The target is a recombinase from Sphingomonadaceae, possibly just one domain of it.

Target sequence: MPTAAVRRYWDWLPSVCVLCGGEAVIHHIMHVNYQRISKDDWLVAPLCPQHHNMGNDSVHALGGERPFLARHGVDLVHWSILNRHKYEIGR

Starting binder sequence: SSLSPEEILARVRRLVRRSSGEERELYERAERFIEGARKRLDSERLIEVMRDKFGPRFAKLMEAIRAVQ

Predicted starting complex, target first:
């Protein structure tokens, strides 16, 4: 269960899919610098169910954020880092 | 001046129709995003999210949106 601080951060994020703008859920970044990482509630991006895990072009179906970037032109890792930084500086 | 999200979408659709190659790909990515986001974000928030999404290409994209009839 996320902490109160994490829930405030998730509520601050745009509630739209980074790719298509549809209603989104939270996707936890799976890989950074070619390394699989543990779930980090502060490294996230909003994706609709189709692009999260239900579609053939989802980040889960494509096998991570680098194939997703190659397929869609959207860098979910960069997005997550940029928005975490933006939130921290108040923003 | 501020454009509504629906007017932004209409202008991006015109840009898609009038462009080709990499320029058209940029506009198609914008169109897809705005089609979903316009129902959830006002103009100010939409533009803010677009700035983050498109990075260095954001200024060129917005200039094109403002200029198209």
């Amino acid at each position: 269960m996320p902490t109160a601080a994490v829930r405030r951060y998730w509520d601050w994020l745009p509630s739209v899919c980074v790719l298509c703008g549809g209603e989104a859920v939270i996707h936890h970044i799976m890989h950074v610098n070619y390394q699989r990482i543990s779930k980090d509630d502060w490294l996230v991006a909003p994706l609709c169910p189709q692009h999260h895990n239900m579609g053939n072009d989802s980040v889960h179906a494509l096998g991570g954020e680098r194939p997703f970037l190659a397929r869609h032109g959207v860098d979910l890792v960069h997005w997550s880092i940029l928005n975490r930084h933006k939130y921290e500086i108040g923003r | 001046s501020s454009l509504s999200p629906e007017e932004i979408l209409a202008r991006v659709r015109r840009l898609v129709r009038r462009s080709s190659g990499e320029e058209r790909e940029l506009y198609e990515r914008a169109e897809r995003f705005i089609e979903g986001a316009r129902k959830r974000l006002d103009s100010e928030r939409l533009i803010e999210v677009m700035r983050d999404k498109f990075g260095p290409r954001f200024a060129k994209l917005m200039e094109a949106i403002r200029a198209v009839q």

All structures and outcomes here are computed rather than measured, with each effect inferred by comparing predicted interfaces.

Trial 1 makes the edit Ala37Asn in the second helix of the starting binder. That design has no reliable placement on the target, so Ala37 has no contacts to report. The predicted effect is negative. The variant is not confidently placed either, leaving no structural explanation, and the starting design remains the running best.

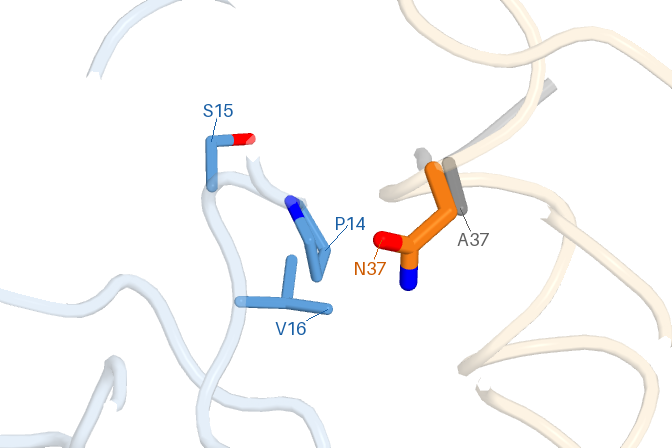
Ala37Asn near target Pro14, Ser15 and Val16, with the old binder laid onto the new pose, the old side chain gray, the new one orange and target residues blue. Each close-up shows one of several predicted models, with close polar atoms joined by dashes; the discussion ignores those that don't recur across predictions.

Trial 2 tries Phe33Leu in the same helix, trading an aromatic ring with no established partner for a smaller aliphatic side chain. The variant comes out behind in the prediction and is dropped. Its position on the target is still uncertain, so contacts cannot tell us why.

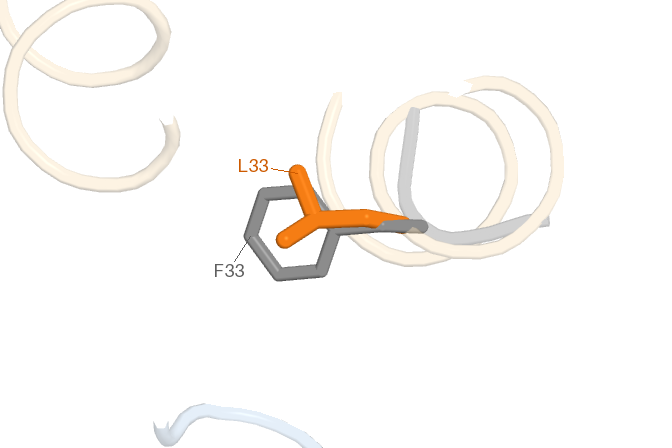
Phe33Leu, with the old binder laid onto the new pose and no target residue near enough to draw.

Trial 3 is Glu48Val, which removes a negative charge from the binder's third helix, again at a position without known contacts. Here too the predicted effect is negative, and the edit is discarded. No dependable pose emerges. Valine favors helices less than glutamate does, but that is only a possible cause.

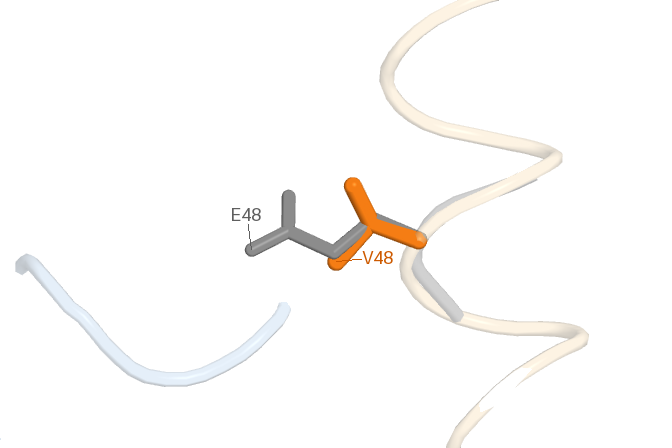
Glu48Val, with the old binder laid onto the new pose and no target residue within drawing range.

Trial 4 combines Arg29Asn + Ser43Pro, in the binder's second helix and at the start of its third. Neither original residue has a defined contact. The pair comes out far ahead in the prediction and becomes the running best. The binder now settles into a credible pose, in which Asn29 hydrogen-bonds to the backbone of target His72, while Pro43 has no consistent contact with the target. A short amide may suit that backbone site, and proline may steady the beginning of a helix. Because the edits arrive together, neither can be given the credit alone.

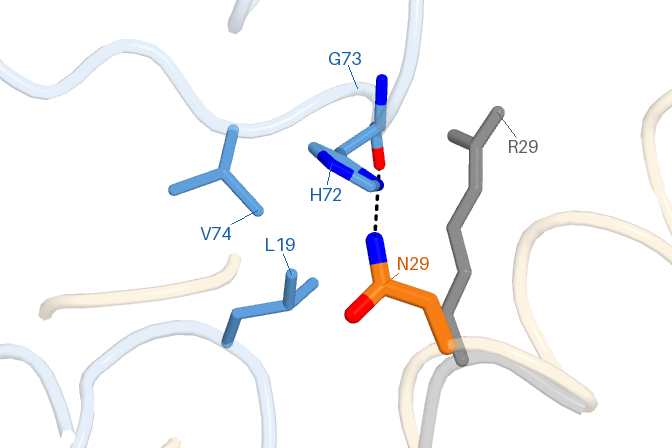
Arg29Asn beside target Leu19, His72, Gly73 and Val74.

Trial 5 introduces Ile8Leu in the binder's first helix, where the isoleucine makes no lasting contact with the target. The predicted effect is positive, and Leu8 joins Asn29 and Pro43 in the running best. The leucine also stays off the target, so the interface contacts do not explain the gain. It may sit better within the binder's own fold, since leucine fits helices more readily than the beta-branched isoleucine.

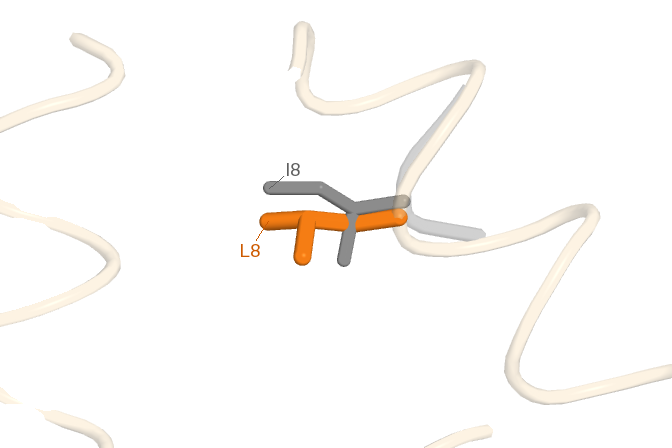
Ile8Leu, with no target residue close enough to be shown.

Trial 6 pairs Ala37Arg + Asp52Thr. In the running best, the backbone of Ala37 hydrogen-bonds to that of target Gly21. Asp52, in the third helix, rests against target Leu82 and Lys86 and forms a salt bridge with the lysine. This variant falls far behind in the prediction and is set aside. It no longer has a trustworthy pose. Arginine could crowd a place where two backbones meet, and threonine cannot form the salt bridge, but this trial does not separate those possibilities.

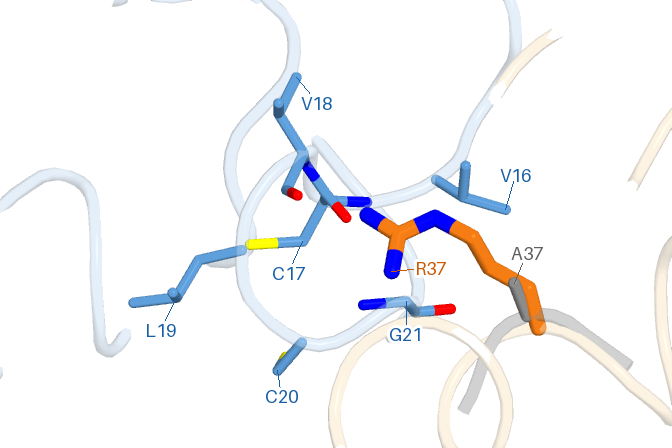
Ala37Arg by target residues Val16 through Gly21, with the variant laid onto the earlier design's pose.

Trial 7 tests Arg32Leu in the second helix, where the binder's arginine lies against target Leu19 and Cys20. The predicted effect is strongly negative, so Arg32 stays. The model can no longer place the binder with confidence. Leucine might seem a natural match for these nonpolar neighbors, but arginine offers a long, flexible hydrocarbon stem with a charged tip, and that combination may be what the site needs.

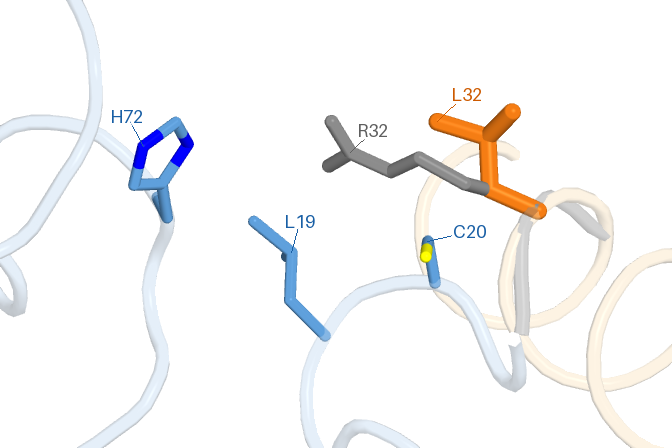
Arg32Leu near target Leu19, Cys20 and His72, with the variant laid onto the earlier design's pose.

Trial 8 makes the single edit Asp52Ala, cutting back the side chain that touches target Leu82 and pairs with Lys86. In the prediction it comes out far behind, and it is not kept. The pose becomes unreliable. With nothing else changed, the loss can be assigned to position 52, and it suggests that the carboxylate helps anchor the binder to this target helix.

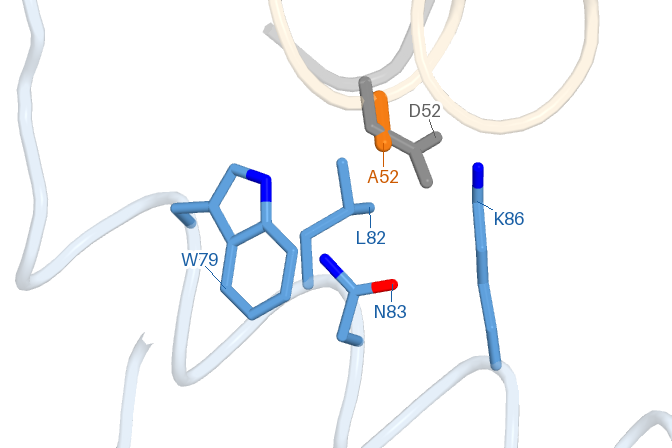
Asp52Ala with target Trp79, Leu82, Asn83 and Lys86.

Trial 9 is Asn29Phe, at the binder residue that hydrogen-bonds to the backbone of target His72. The predicted effect is negative and large, and the running best keeps its asparagine. The variant has no well-defined placement. A phenyl ring cannot replace the amide's hydrogen bond and needs much more room. Together with the uncertain pose of the Arg29 designs, this is consistent with a site suited to a compact polar residue.

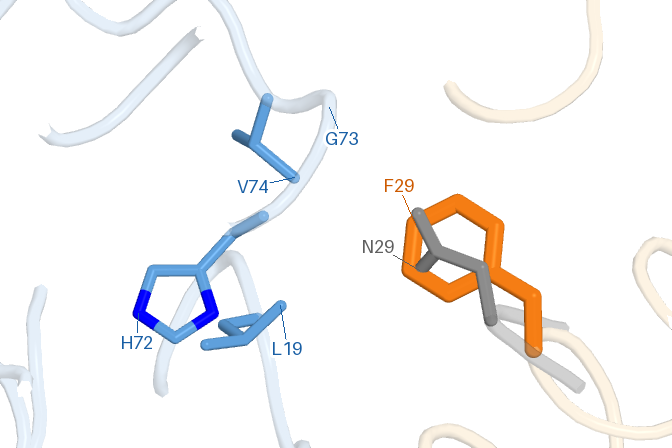
Asn29Phe among target Leu19, His72, Gly73 and Val74.

Trial 10 returns to the arginine lying against target Leu19 and Cys20, this time with Arg32Phe. The variant ends up far behind in the prediction and is dropped. As with leucine, confidence in the pose is lost. Neither an aliphatic nor an aromatic hydrophobe has substituted for arginine, which points toward a role for its charge, its flexible reach or both.

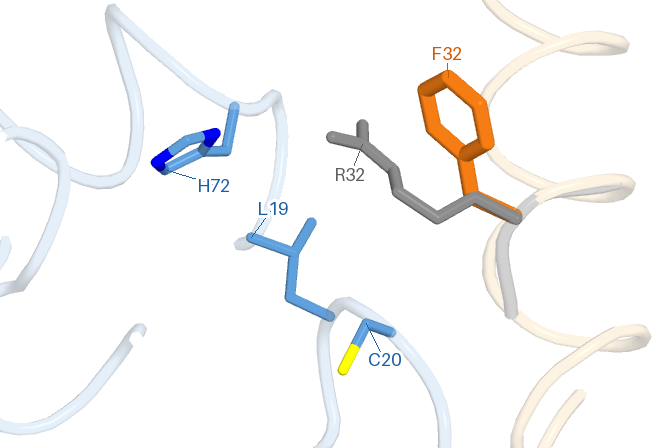
Arg32Phe near target Leu19, Cys20 and His72, with the variant superposed on the earlier design's pose.

Trial 11 reverses two charges with Arg32Glu + Arg45Glu. Arg32 contacts target Leu19 and Cys20, while Arg45, in the binder's third helix, hydrogen-bonds to the backbone of target Trp12 and leans on Pro14. The predicted effect is sharply negative, and neither edit is carried forward. No convincing pose remains. Glutamate is shorter than arginine and cannot donate a hydrogen bond to a backbone carbonyl, so it is a plausible misfit at either site, though the share of each is unknown.

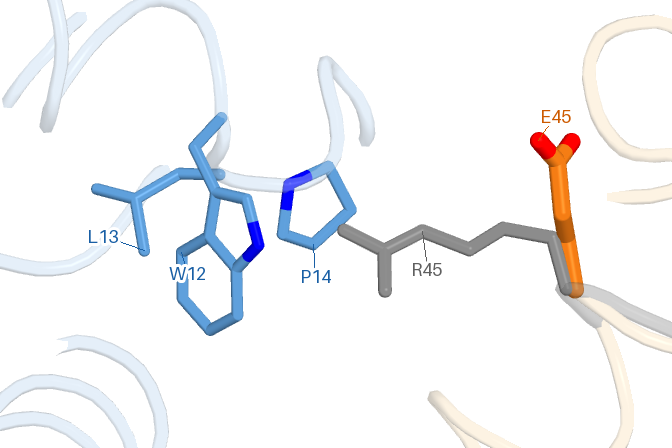
Arg45Glu beside target Trp12, Leu13 and Pro14, with the variant laid onto the earlier design's pose.

Trial 12 tries Asp52Glu, adding one methylene group to the acidic residue that meets target Leu82 and Lys86. It comes out far behind in the prediction, so aspartate stays. Glu52 still touches both residues and still makes the salt bridge, which means the contacts do not account for the result. One inference is that the longer side chain keeps the ion pair only at the cost of a poorer fit. The same charge is apparently not enough.

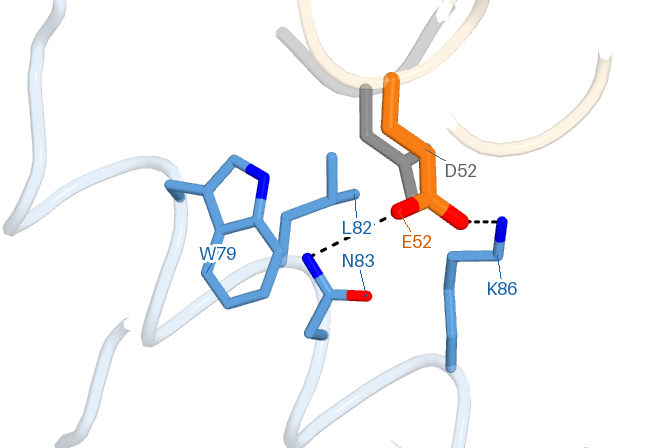
Asp52Glu facing target Trp79, Leu82, Asn83 and Lys86.

Trial 13 makes Val49Ile in the third helix, where the binder's valine sits against target Pro14. The predicted effect is heavily negative, and the edit is discarded. Ile49 still touches Pro14, but binder Arg45 loses its contact with that proline, and the backbone hydrogen bond between binder Ala37 and target Gly21 disappears. The extra carbon may act as a wedge, shifting the binder enough to disturb contacts elsewhere.

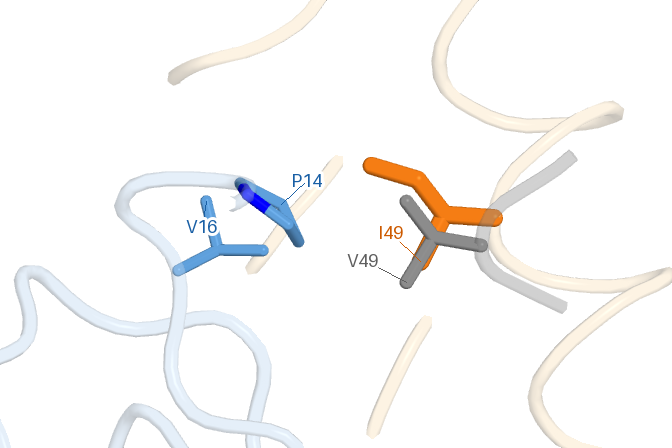
Val49Ile next to target Pro14 and Val16.

Trial 14 combines Arg32Glu + Asp52Val, replacing the residue that lies on target Leu19 and Cys20 and the one that contacts Leu82 and Lys86. The prediction puts the pair far behind, leaving the running best unchanged. Glu32 only grazes Cys20, and Val52 nestles against target Trp79 and Leu82 without a salt bridge. Elsewhere, binder Phe33 moves from target Val16 to Cys20, binder Ala37 picks up Val16, and binder Leu41 reaches Pro14. Asn29 loses its hydrogen bond to target His72. The interface seems to have slid, with new nonpolar contacts failing to make up for lost polar ones, although neither edit can be blamed separately.

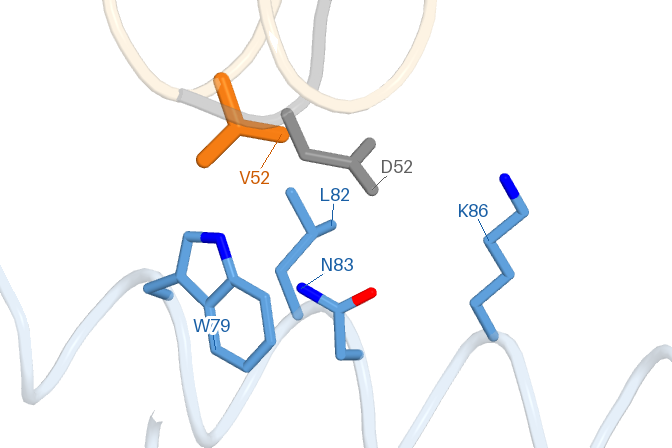
Asp52Val with target Trp79, Leu82, Asn83 and Lys86.

Trial 15 tests Lys53Phe in the binder's third helix, where the lysine hydrogen-bonds to the backbone of target Val18. The predicted effect is strongly negative, and the edit is not adopted. Phe53 does find nonpolar partners in target Val18 and Val74, but the hydrogen bond is gone. Covering a backbone polar group without giving it a partner is generally costly, and the ring may also be too bulky here.

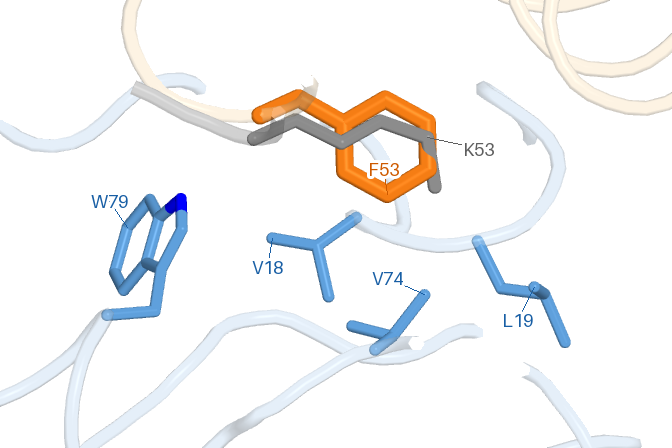
Lys53Phe among target Val18, Leu19, Val74 and Trp79.

Trial 16 makes Lys53Ser, again changing the residue that hydrogen-bonds to the backbone of target Val18. This variant comes out far ahead in the prediction and becomes the running best. Serine keeps the hydrogen bond with a much shorter side chain. Next door, binder Asp52 gains contact with target Trp79 and a hydrogen bond to Asn83, and binder Arg40 gains a hydrogen bond to the backbone of target Gly21. Binder Phe33 loses touch with target Val16. A small hydroxyl-bearing residue probably lets the binder seat more closely while still satisfying the backbone, whereas lysine supplies the bond with more bulk and phenylalanine supplies bulk without the bond.

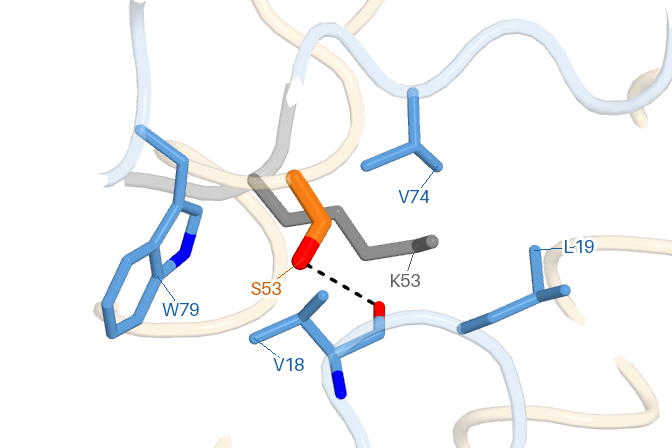
Lys53Ser among target Val18, Leu19, Val74 and Trp79.

Trial 17 applies Arg32Lys to the new running best, in which the arginine still rests on target Leu19 and Cys20. The predicted effect is essentially neutral, and Arg32 is retained. Lys32 keeps the contact with Cys20 but not the one with Leu19. Since leucine and phenylalanine fared so poorly, albeit in the earlier running best, the likely requirement is a long, flexible, positively charged side chain. No salt bridge is seen here, so the role of the charge remains an inference.

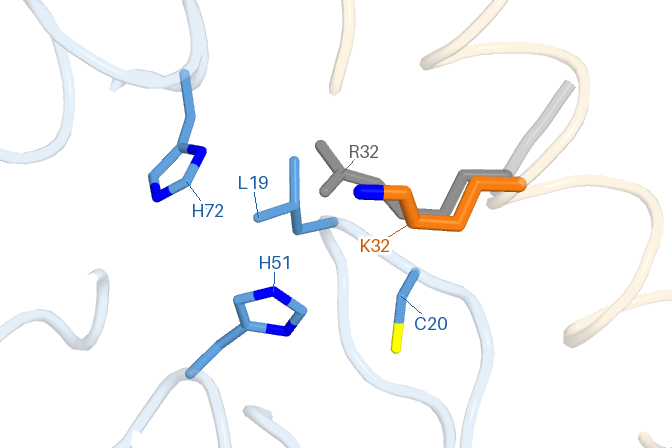
Arg32Lys near target Leu19, Cys20, His51 and His72.

Trial 18 is Glu48Tyr, at a third-helix residue of the binder that forms a salt bridge with target Lys86. The variant comes out behind in the prediction and is dropped. Tyr48 makes only glancing contact with the lysine, so the lost ion pair is the likely cause. The setback is smaller than those seen at position 52, which suggests that Glu48 is the supporting member of the two acids that engage Lys86.

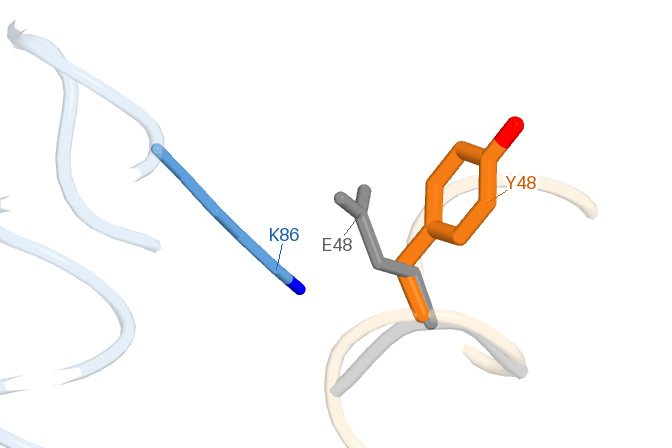
Glu48Tyr beside target Lys86.

Trial 19 makes Leu41Lys in the loop between the binder's second and third helices, where the leucine lies against target Val16. The predicted effect is negative by a wide margin, and Leu41 stays. Lys41 holds no stable contact with the target. Neighboring Arg40 loses both its hydrogen bond to target Gly21 and its contact with Gly22, although binder Phe33 regains Val16. The leucine probably pins this loop to a nonpolar patch and thereby positions Arg40, a job for which a charged residue is poorly suited.

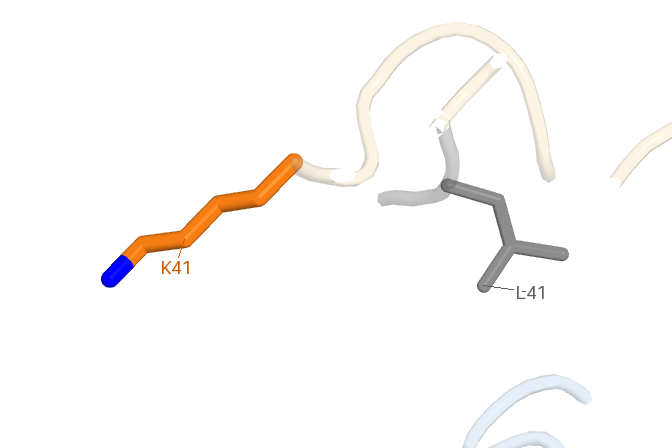
Leu41Lys, with the old binder laid onto the new pose and no target residue close enough to draw.

The best design overall is the one from trial 16, carrying Ile8Leu + Arg29Asn + Ser43Pro + Lys53Ser. It comes out far ahead of the starting design in the prediction, and its interface is modelled with confidence.

Final binder sequence: SSLSPEELLARVRRLVRRSSGEERELYENAERFIEGARKRLDPERLIEVMRDSFGPRFAKLMEAIRAVQ

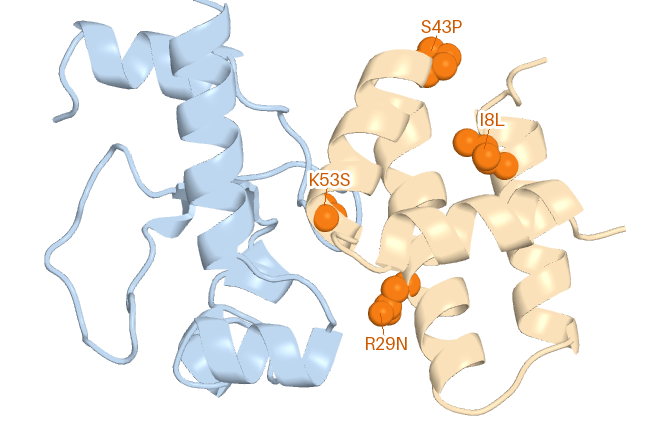
The whole final complex, with the target pale blue, the binder pale orange and the side chains that differ from the start as orange spheres.

The predictions favor a binder that follows the target's stretch from Trp12 to Glu23 and supplies partners for its exposed backbone. Binder Arg45 hydrogen-bonds to Trp12, Ser53 to Val18 and Arg40 to Gly21, with a small polar residue preferred at 53. Nonpolar contacts lie between these bonds: binder Val49 on target Pro14, Leu41 on Val16, and Phe33 on Val18, Leu19 and Gly21. Binder position 32, over target Cys20, does best with arginine or lysine.

Two neighboring patches complete the site. Around target His72 and Gly73, the favored design makes backbone hydrogen bonds through a compact amide at binder position 29 and through Arg57, which was never varied. On the target helix bearing Trp79, Leu82, Asn83 and Lys86, the predictions favor aspartate specifically at binder position 52, supported by glutamate at 48. Away from the target, leucine is preferred over isoleucine at binder position 8, and Pro43 is retained without having been tested alone.

The changes to avoid, according to these predictions, are aromatic rings in place of the binder's polar contacts at 29, 48 and 53, hydrophobic replacements at 32, and lysine at 41. Size matters even when the chemistry is conserved: one added carbon at binder position 49 or 52 brings a large predicted loss.